Biochemist: The target is UPF0102 protein DCE41_20520 from Cytophagales, possibly just one domain of it: MGDQQKTGNQGEVLAQTFLERKGYTLEAKNYRYGKGEIDLVMRAADGWLVFVEVKARKNDFYGNPEQFVSRNQIRQIQKAAEGYLENNGWTPKIRFDIVAILLTNPPQLEHLEDAF

The starting design is a 93-residue minibinder: MLKLTEDQVKLLVQALGNLMRFAYLRQQEEGEDEPDGYINHAREYARRNFGPRLKAIGLTDEELENLPKDPDEFMELVKSKAEAYIERQRREQ

Modelled complex:
Amino acid sequence: MGDQQKTGNQGEVLAQTFLERKGYTLEAKNYRYGKGEIDLVMRAADGWLVFVEVKARKNDFYGNPEQFVSRNQIRQIQKAAEGYLENNGWTPKIRFDIVAILLTNPPQLEHLEDAF
Amino acid sequence: MLKLTEDQVKLLVQALGNLMRFAYLRQQEEGEDEPDGYINHAREYARRNFGPRLKAIGLTDEELENLPKDPDEFMELVKSKAEAYIERQRREQ
């Protein structure tokens, strides 16, 4: 498992823990549907279904375009959300959130609710 | 006045870059019903949730009211202010 994979796994654990402390419950982790992929599927305390993308970076990355989402990644997120709704029940109460993490000591997190 | 550490500025840039890029790309894939709907939502989100931090790194009230719709222009503005802010902090140490 490479360093980039370990950073992603670290970020997903941190994001899940953070969201659970806010009253969210986990419904799926690393959900895949076809080529679609989403890091976390959570249920917010108010009942909204939340598709979460986690963007974790080490402190040595600053404003670098590679840390931002690609067009292919957006298509993957959208496809995973469609699959989840098909397989787990359709609802109009969905949200797309971003959790941005800088892996400092301690880690710093920004939760972007309904960000896209 | 609000003072940010270098790490807080880096997280701000990262968060805003993802915000605008996700909104822009989603607008292109799903936004046919409302022109610029996702982009304008993200710009309002940035004003509402990051306004004080954006002013702290040097955005004017006018720049904050007129945040660029193009994500590359948006990020050039933010990165420029962030770099200047960090340089000033380093010189004052």

Where do they meet?

Structural biologist: The binder's helix 1 lies across target strands bearing Lys55, Ile98 and Ala100, and reaches a target helix bearing Arg71, Ile74 and Arg75. Helix 2 meets the target around Glu110 and Leu112, and helix 4 touches its Tyr62 loop. All structures and binding effects here are computed, with no experimental test.

Biochemist: Take K10D with F50L. The binder's Lys10, in helix 1, touches target Tyr62, and Phe50, in helix 2, touches target Glu110 and Leu112. Is the predicted binding an upgrade or a downgrade?

Structural biologist: A large downgrade. No reliable complex emerges, so contacts cannot show whether the charge reversal or the lost ring is responsible.

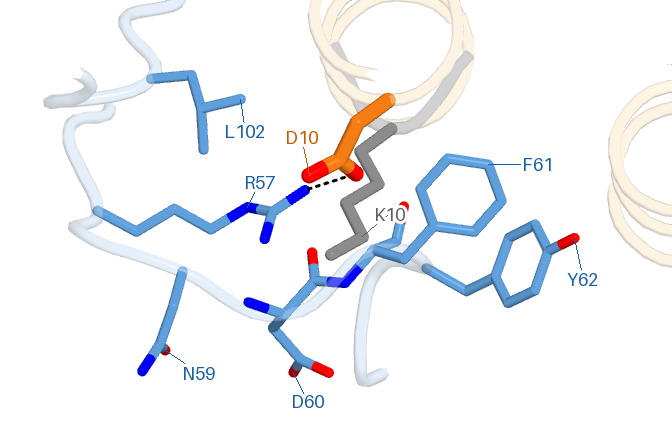
K10D near target Phe61 and Tyr62, with the old side chain gray, the new one orange and target residues blue. Here and below, any dashes link polar atoms that lie close in one sampled model; the description keeps to bonds found in a majority of the models.

Biochemist: Next, A23M with F50Y. Ala23, in helix 1, has no lasting target contact. Is this variant predicted to bind worse than the start?

Structural biologist: Yes, worse. Met23 reaches target Ala115 and Phe116, while Tyr50 keeps the old ring's contacts and hydrogen-bonds to target Glu110. These added contacts don't explain the decline.

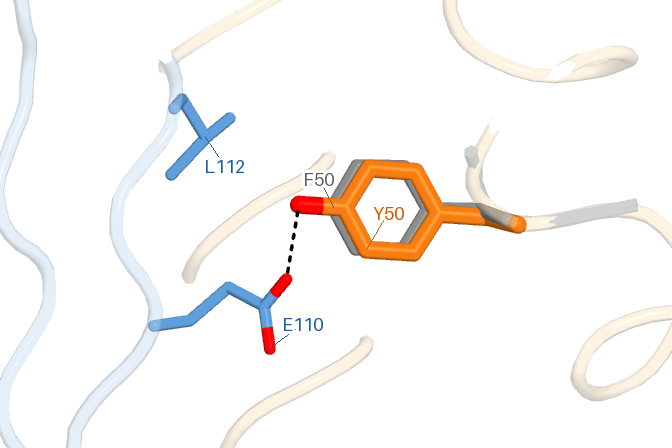
F50Y beside target Glu110 and Leu112.

Biochemist: Leu25, in helix 1, rests against target Val69, Ser70, Arg71 and Ile74. Should I prioritize L25A?

Structural biologist: Yes, predicted binding rises, making this the best design so far. Ala25 still touches target Val69 and Ile74, and the binder's Gln28 now meets target Arg71. Leucine's branched, greasy side chain may fit this partly polar spot awkwardly.

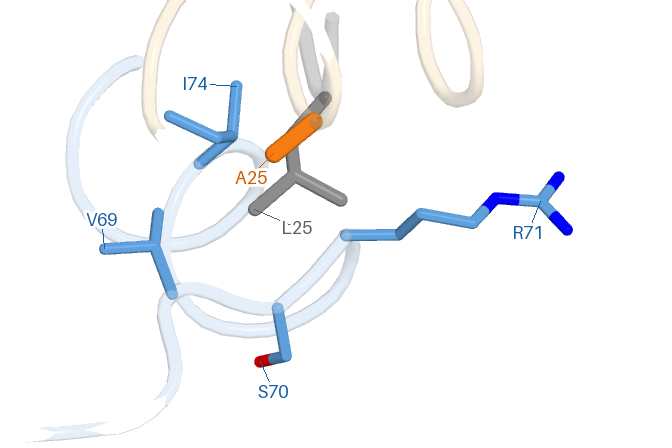
L25A among target Val69, Ser70, Arg71 and Ile74.

Biochemist: On that design, try R26L with E29D, both in helix 1. Arg26 hydrogen-bonds to the target's Phe116 backbone, and Glu29 forms salt bridges with target Arg71 and Arg75. Which way does predicted binding move?

Structural biologist: Downward. Asp29 keeps the salt bridges but loses the packing. Leu26 touches target Ile74 and Phe116, but its side chain cannot hydrogen-bond, and the binder's Glu30 loses its bond to target Gln78. Any of these losses could contribute.

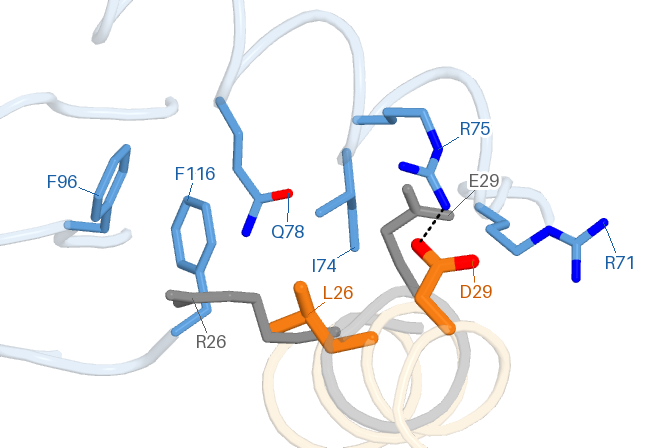
R26L and E29D near target Arg71, Ile74, Arg75 and Phe116.

Biochemist: Would L11F with F50L be a step backward? Leu11, in helix 1, contacts target Ala100, Gln108, Leu109 and Glu110, and Phe50 covers target Glu110 and Leu112.

Structural biologist: Yes, predicted binding worsens sharply, with no dependable binding arrangement. Both F50L variants behave this way, which casts suspicion on removing that ring, though neither isolates it.

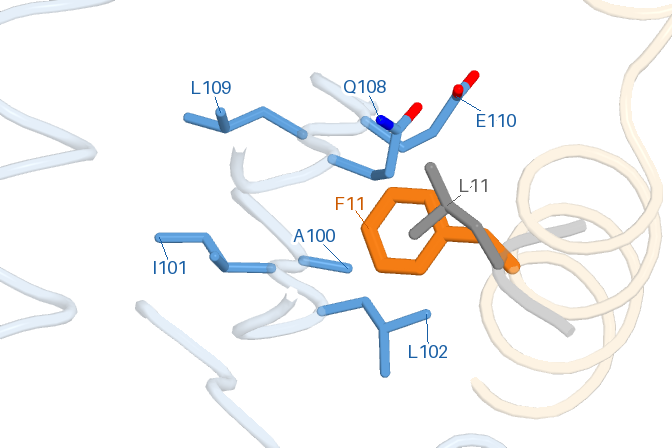
L11F beside target Ala100, Gln108, Leu109 and Glu110.

Biochemist: Now Y45R with R53K, in helix 2. Tyr45 lies against target Leu112 and Glu113 and hydrogen-bonds to the latter's backbone. Arg53 forms a salt bridge with target Glu110. Upgrade or downgrade?

Structural biologist: A large predicted downgrade, again without a trustworthy complex. Arginine may cover a leucine less well than a ring does, and lysine has less reach than arginine, but the effects are inseparable.

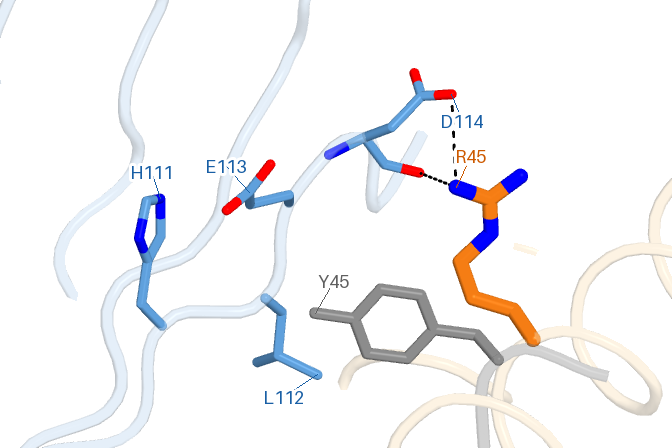
Y45R near target Leu112 and Glu113.

Biochemist: Consider N18L with E29L. Asn18, midway along helix 1, touches target Lys55 and Ile98, while Glu29 pairs with target Arg71 and Arg75. Is predicted binding worse than for the best design so far?

Structural biologist: No, it's better, and both mutations carry forward. Leu18 contacts target Lys55, Glu66 and Ala100. Leu29 gives up the salt bridges but lies against both arginines and target Ile74. Arginine and lysine have hydrocarbon stems, so nonpolar packing plausibly helps at either position.

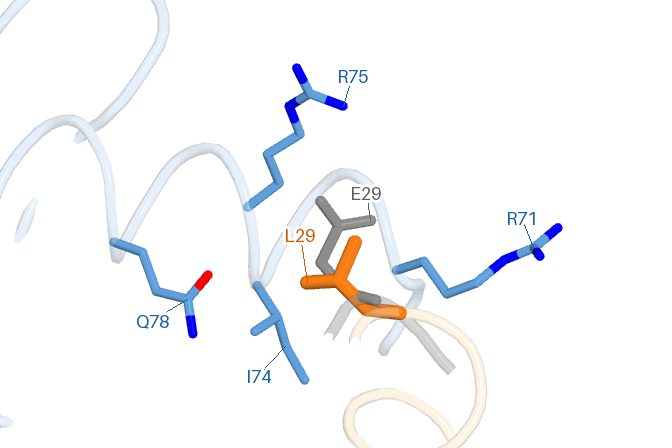
E29L beside target Arg71, Ile74 and Arg75.

Biochemist: Should I prioritize R53H, which alters only the binder's salt-bridge partner for target Glu110?

Structural biologist: No, predicted binding falls steeply. His53 holds no consistent target contact, and helix 4 loses its contacts with target Phe61. Histidine is shorter and mostly uncharged, so losing the salt bridge is the likely cause.

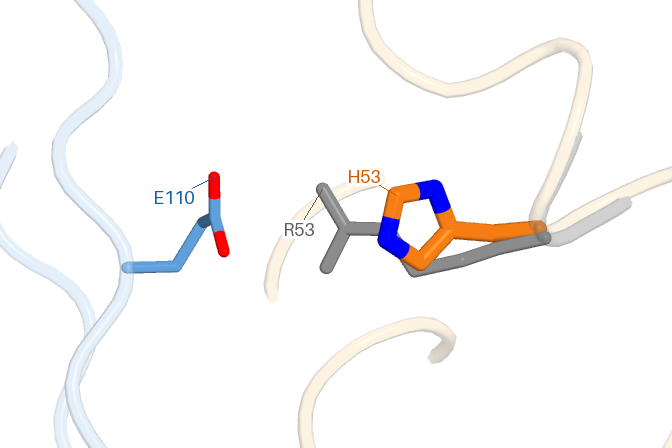
R53H near target Glu110.

Biochemist: Next, Q14L with R21H, in helix 1. Gln14 touches target Arg57 and hydrogen-bonds to the backbone of target Lys55 and Ile101. Arg21 only grazes target Val69. What is the predicted direction?

Structural biologist: Upward, so both join the best design so far. Leu14 trades the hydrogen bonds for packing against target Arg57 and Ala100, and His21 settles against target Pro65 and Phe68. Better coverage of nonpolar surface may explain it, though neither mutation earns the credit alone.

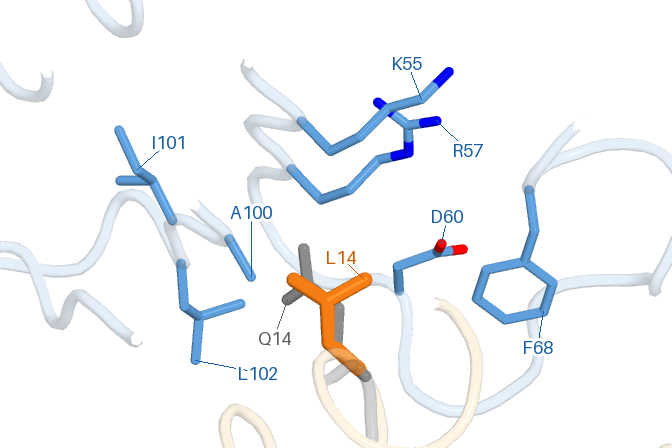
Q14L among target Lys55, Arg57, Ala100 and Ile101.

Biochemist: Leu11 now touches target Gln108, Leu109 and Glu110. Would L11V be a step backward?

Structural biologist: No, more like standing still in the prediction, so leucine stays. Val11 keeps those neighbors and adds target Leu102, suggesting a smaller aliphatic side chain suffices.

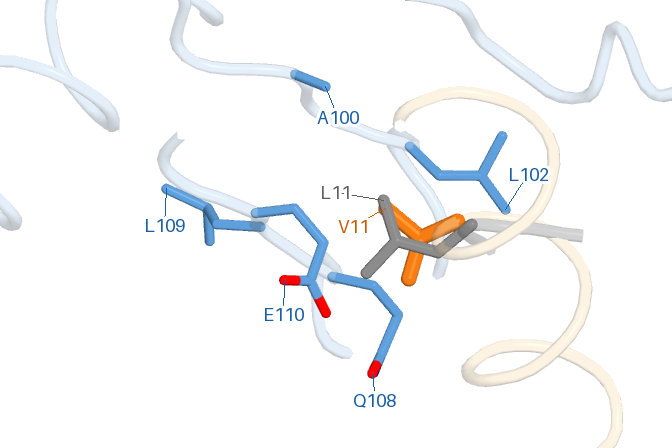
L11V beside target Leu102, Gln108, Leu109 and Glu110.

Biochemist: What about L29M with E83N? Leu29 rests on target Ile74 and Arg75, and Glu83, in helix 4, on target Tyr62. Upgrade or downgrade?

Structural biologist: Neither; a predicted sideways move, and they aren't kept. Met29 covers the same residues plus target Arg71, while Asn83 shifts to target Phe61. Flexible, nonpolar methionine seems a reasonable substitute for leucine here.

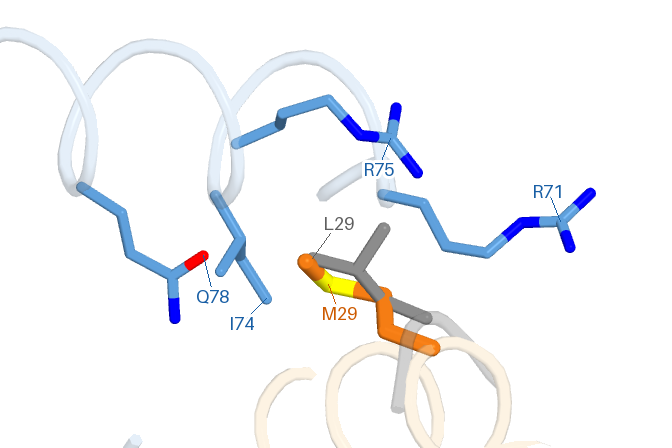
L29M beside target Arg71, Ile74 and Arg75.

Biochemist: Leu18 now sits among target Lys55, Phe68, Ile98 and Ala100. Is L18H predicted to bind worse?

Structural biologist: Yes, worse. His18 keeps all those contacts except Ala100, but a flat, polar ring probably suits this largely hydrophobic patch less well.

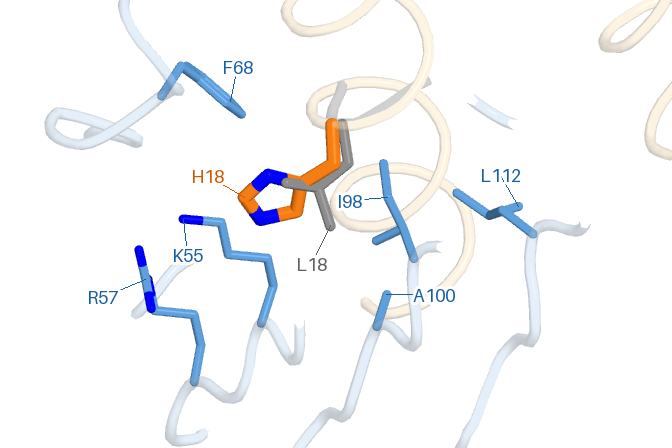
L18H among target Lys55, Phe68, Ile98 and Ala100.

Biochemist: Should I prioritize L18A with F22V? Phe22, a helical turn beyond Leu18, contacts target Lys55, Val69, Ile74, Ile98 and Phe116.

Structural biologist: No, predicted binding drops heavily. Ala18 reaches only target Ile98, and Val22 loses target Lys55. Shrinking both probably leaves the center of the interface underfilled.

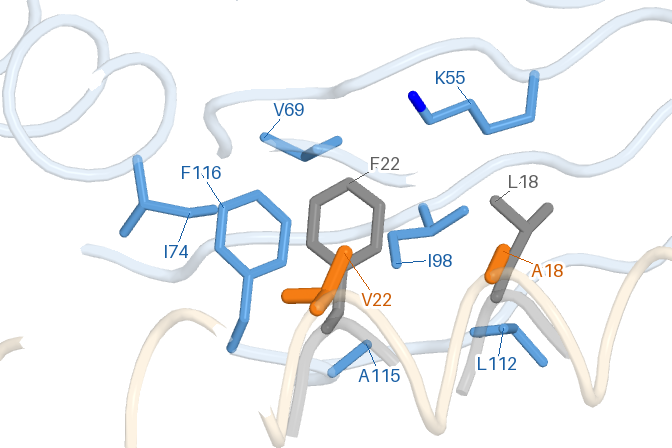
L18A and F22V near target Lys55, Val69, Ile74, Ile98 and Phe116.

Biochemist: Then F22I with R26W. Phe22 occupies that same cluster, and Arg26 touches target Ile74 and bonds to the target's Phe116 backbone. Which direction?

Structural biologist: Steeply downward, as modeled. Ile22 loses target Lys55. Trp26 contacts target Ile74, Gln78, Phe96 and Phe116 but lacks the hydrogen bond. The extra bulk apparently cannot make up for losing that bond, the ring at 22, or both.

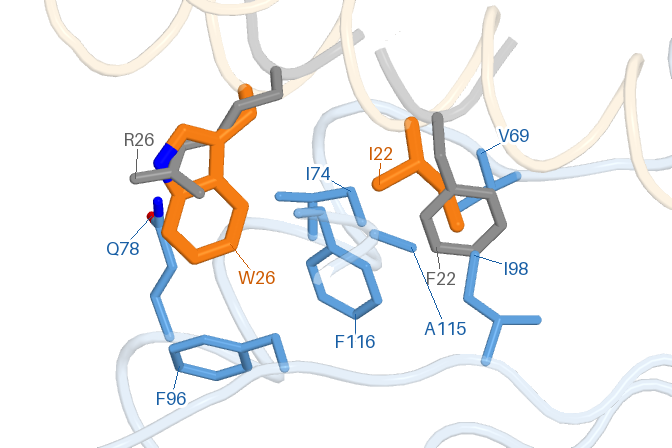
F22I and R26W near target Ile74, Gln78, Phe96 and Phe116.

Biochemist: Would L18I with A25Q be a step backward? Leu18 fills the patch around target Ile98, and Ala25 now touches target Arg71.

Structural biologist: No, predicted binding stands still, and neither is adopted. Ile18 exchanges target Ala100 for Leu112, and Gln25 hydrogen-bonds to the backbone of target Ser70, Gln73 and Ile74. Isoleucine plausibly preserves the necessary hydrophobic bulk, and position 25 evidently has room for a polar side chain.

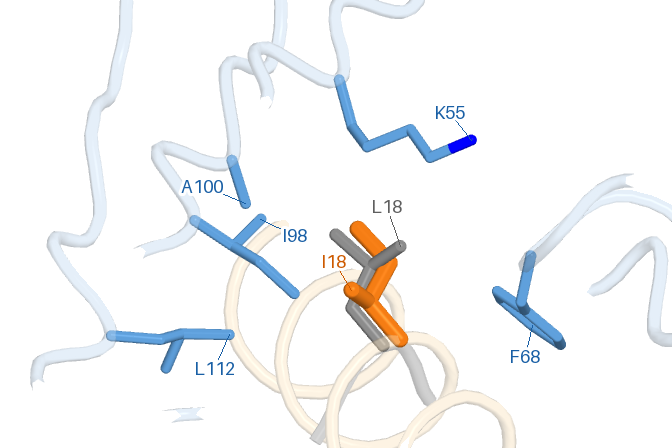
L18I among target Lys55, Phe68, Ile98, Ala100 and Leu112.

Biochemist: Try D7Y with L18V. Asp7, early in helix 1, touches target Thr104, and Leu18 sits as before. Upgrade or downgrade?

Structural biologist: A large predicted downgrade. Tyr7 adds target Leu102, while Val18 loses target Ala100 without gaining a replacement. Valine may be too small, though the tyrosine could also be responsible.

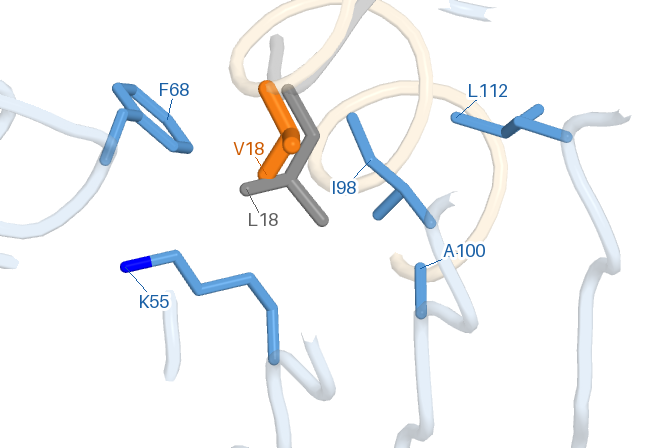
L18V among target Lys55, Phe68, Ile98 and Ala100.

Biochemist: Val13, in helix 1, currently makes no persistent target contact. Is V13L worse than the best design so far?

Structural biologist: No, they're predicted to be comparable, so valine stays. Leu13 reaches target Phe61 and Tyr62, but more contact with this loop brings no evident benefit.

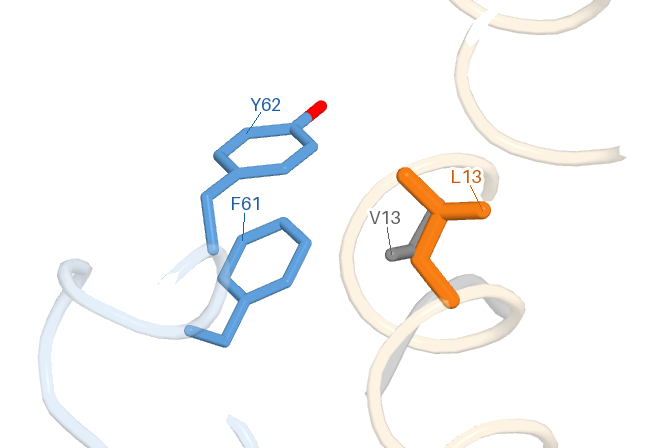
V13L beside target Phe61 and Tyr62.

Biochemist: Should I prioritize A15G with L29Y? Ala15, in helix 1, touches target Glu110, and Leu29 covers target Ile74 and Arg75.

Structural biologist: No, predicted binding falls. Gly15 merely brushes target Leu112, and Tyr29 touches only target Arg71. Glycine may loosen the helix, or the rigid ring may fit poorly.

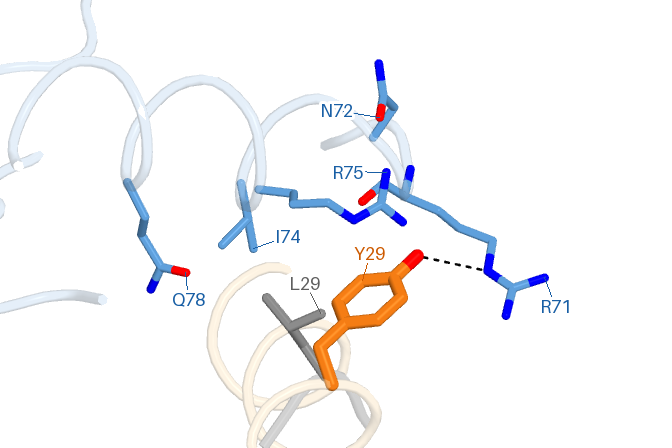
L29Y near target Arg71, Ile74 and Arg75.

Biochemist: And A25K, replacing the alanine against target Arg71? Which way does predicted binding go?

Structural biologist: It shows no directional change, so alanine stays. Lys25 lies along target Ser70 and Arg71, and its flexibility probably lets the charge reach solvent.

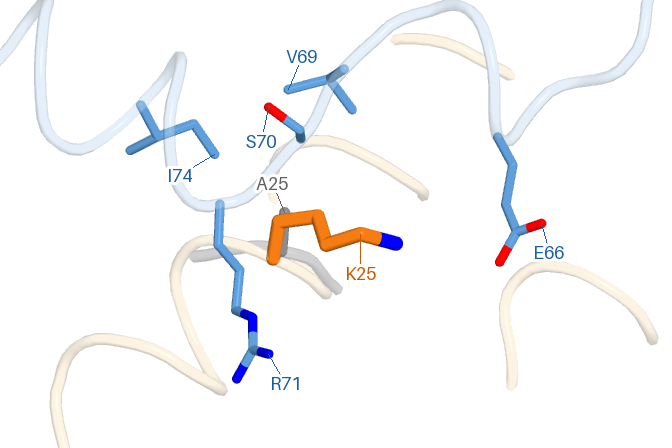
A25K beside target Ser70 and Arg71.

Biochemist: Which design is best overall?

Structural biologist: The one combining Q14L, N18L, R21H, L25A and E29L. It has a confidently modeled interface and is predicted to bind far better than the start: MLKLTEDQVKLLVLALGLLMHFAYARQQLEGEDEPDGYINHAREYARRNFGPRLKAIGLTDEELENLPKDPDEFMELVKSKAEAYIERQRREQ

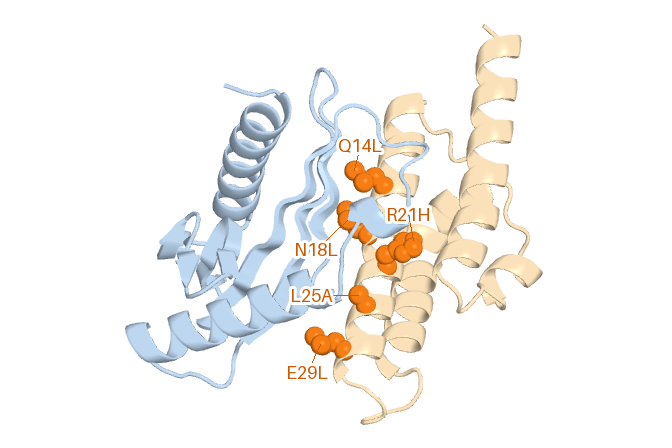
The final complex, with the target pale blue, the binder pale orange and side chains differing from the start as orange spheres.

Biochemist: So what does this target want from a binder?

Structural biologist: The predictions favor a largely nonpolar face on helix 1. That means leucine or isoleucine at 18 against target Phe68 and Ile98, phenylalanine at 22 against target Val69, Ile74 and Phe116, and leucine or methionine at 29 against target Ile74 and Arg75. Leu14 and His21 are favored as a pair. Position 11 accepts leucine or valine, and 25 accepts alanine, glutamine or lysine.

They also favor keeping Arg53 for its salt bridge to target Glu110. Arg26, Tyr45 and Phe50 look worth preserving, although they change only alongside other mutations. The predictions argue against leucine at 25, histidine at 18 or 53, and, less directly, shrinking 18 or 22 or putting glycine at 15. Extra contacts alone are no reason to expect tighter binding.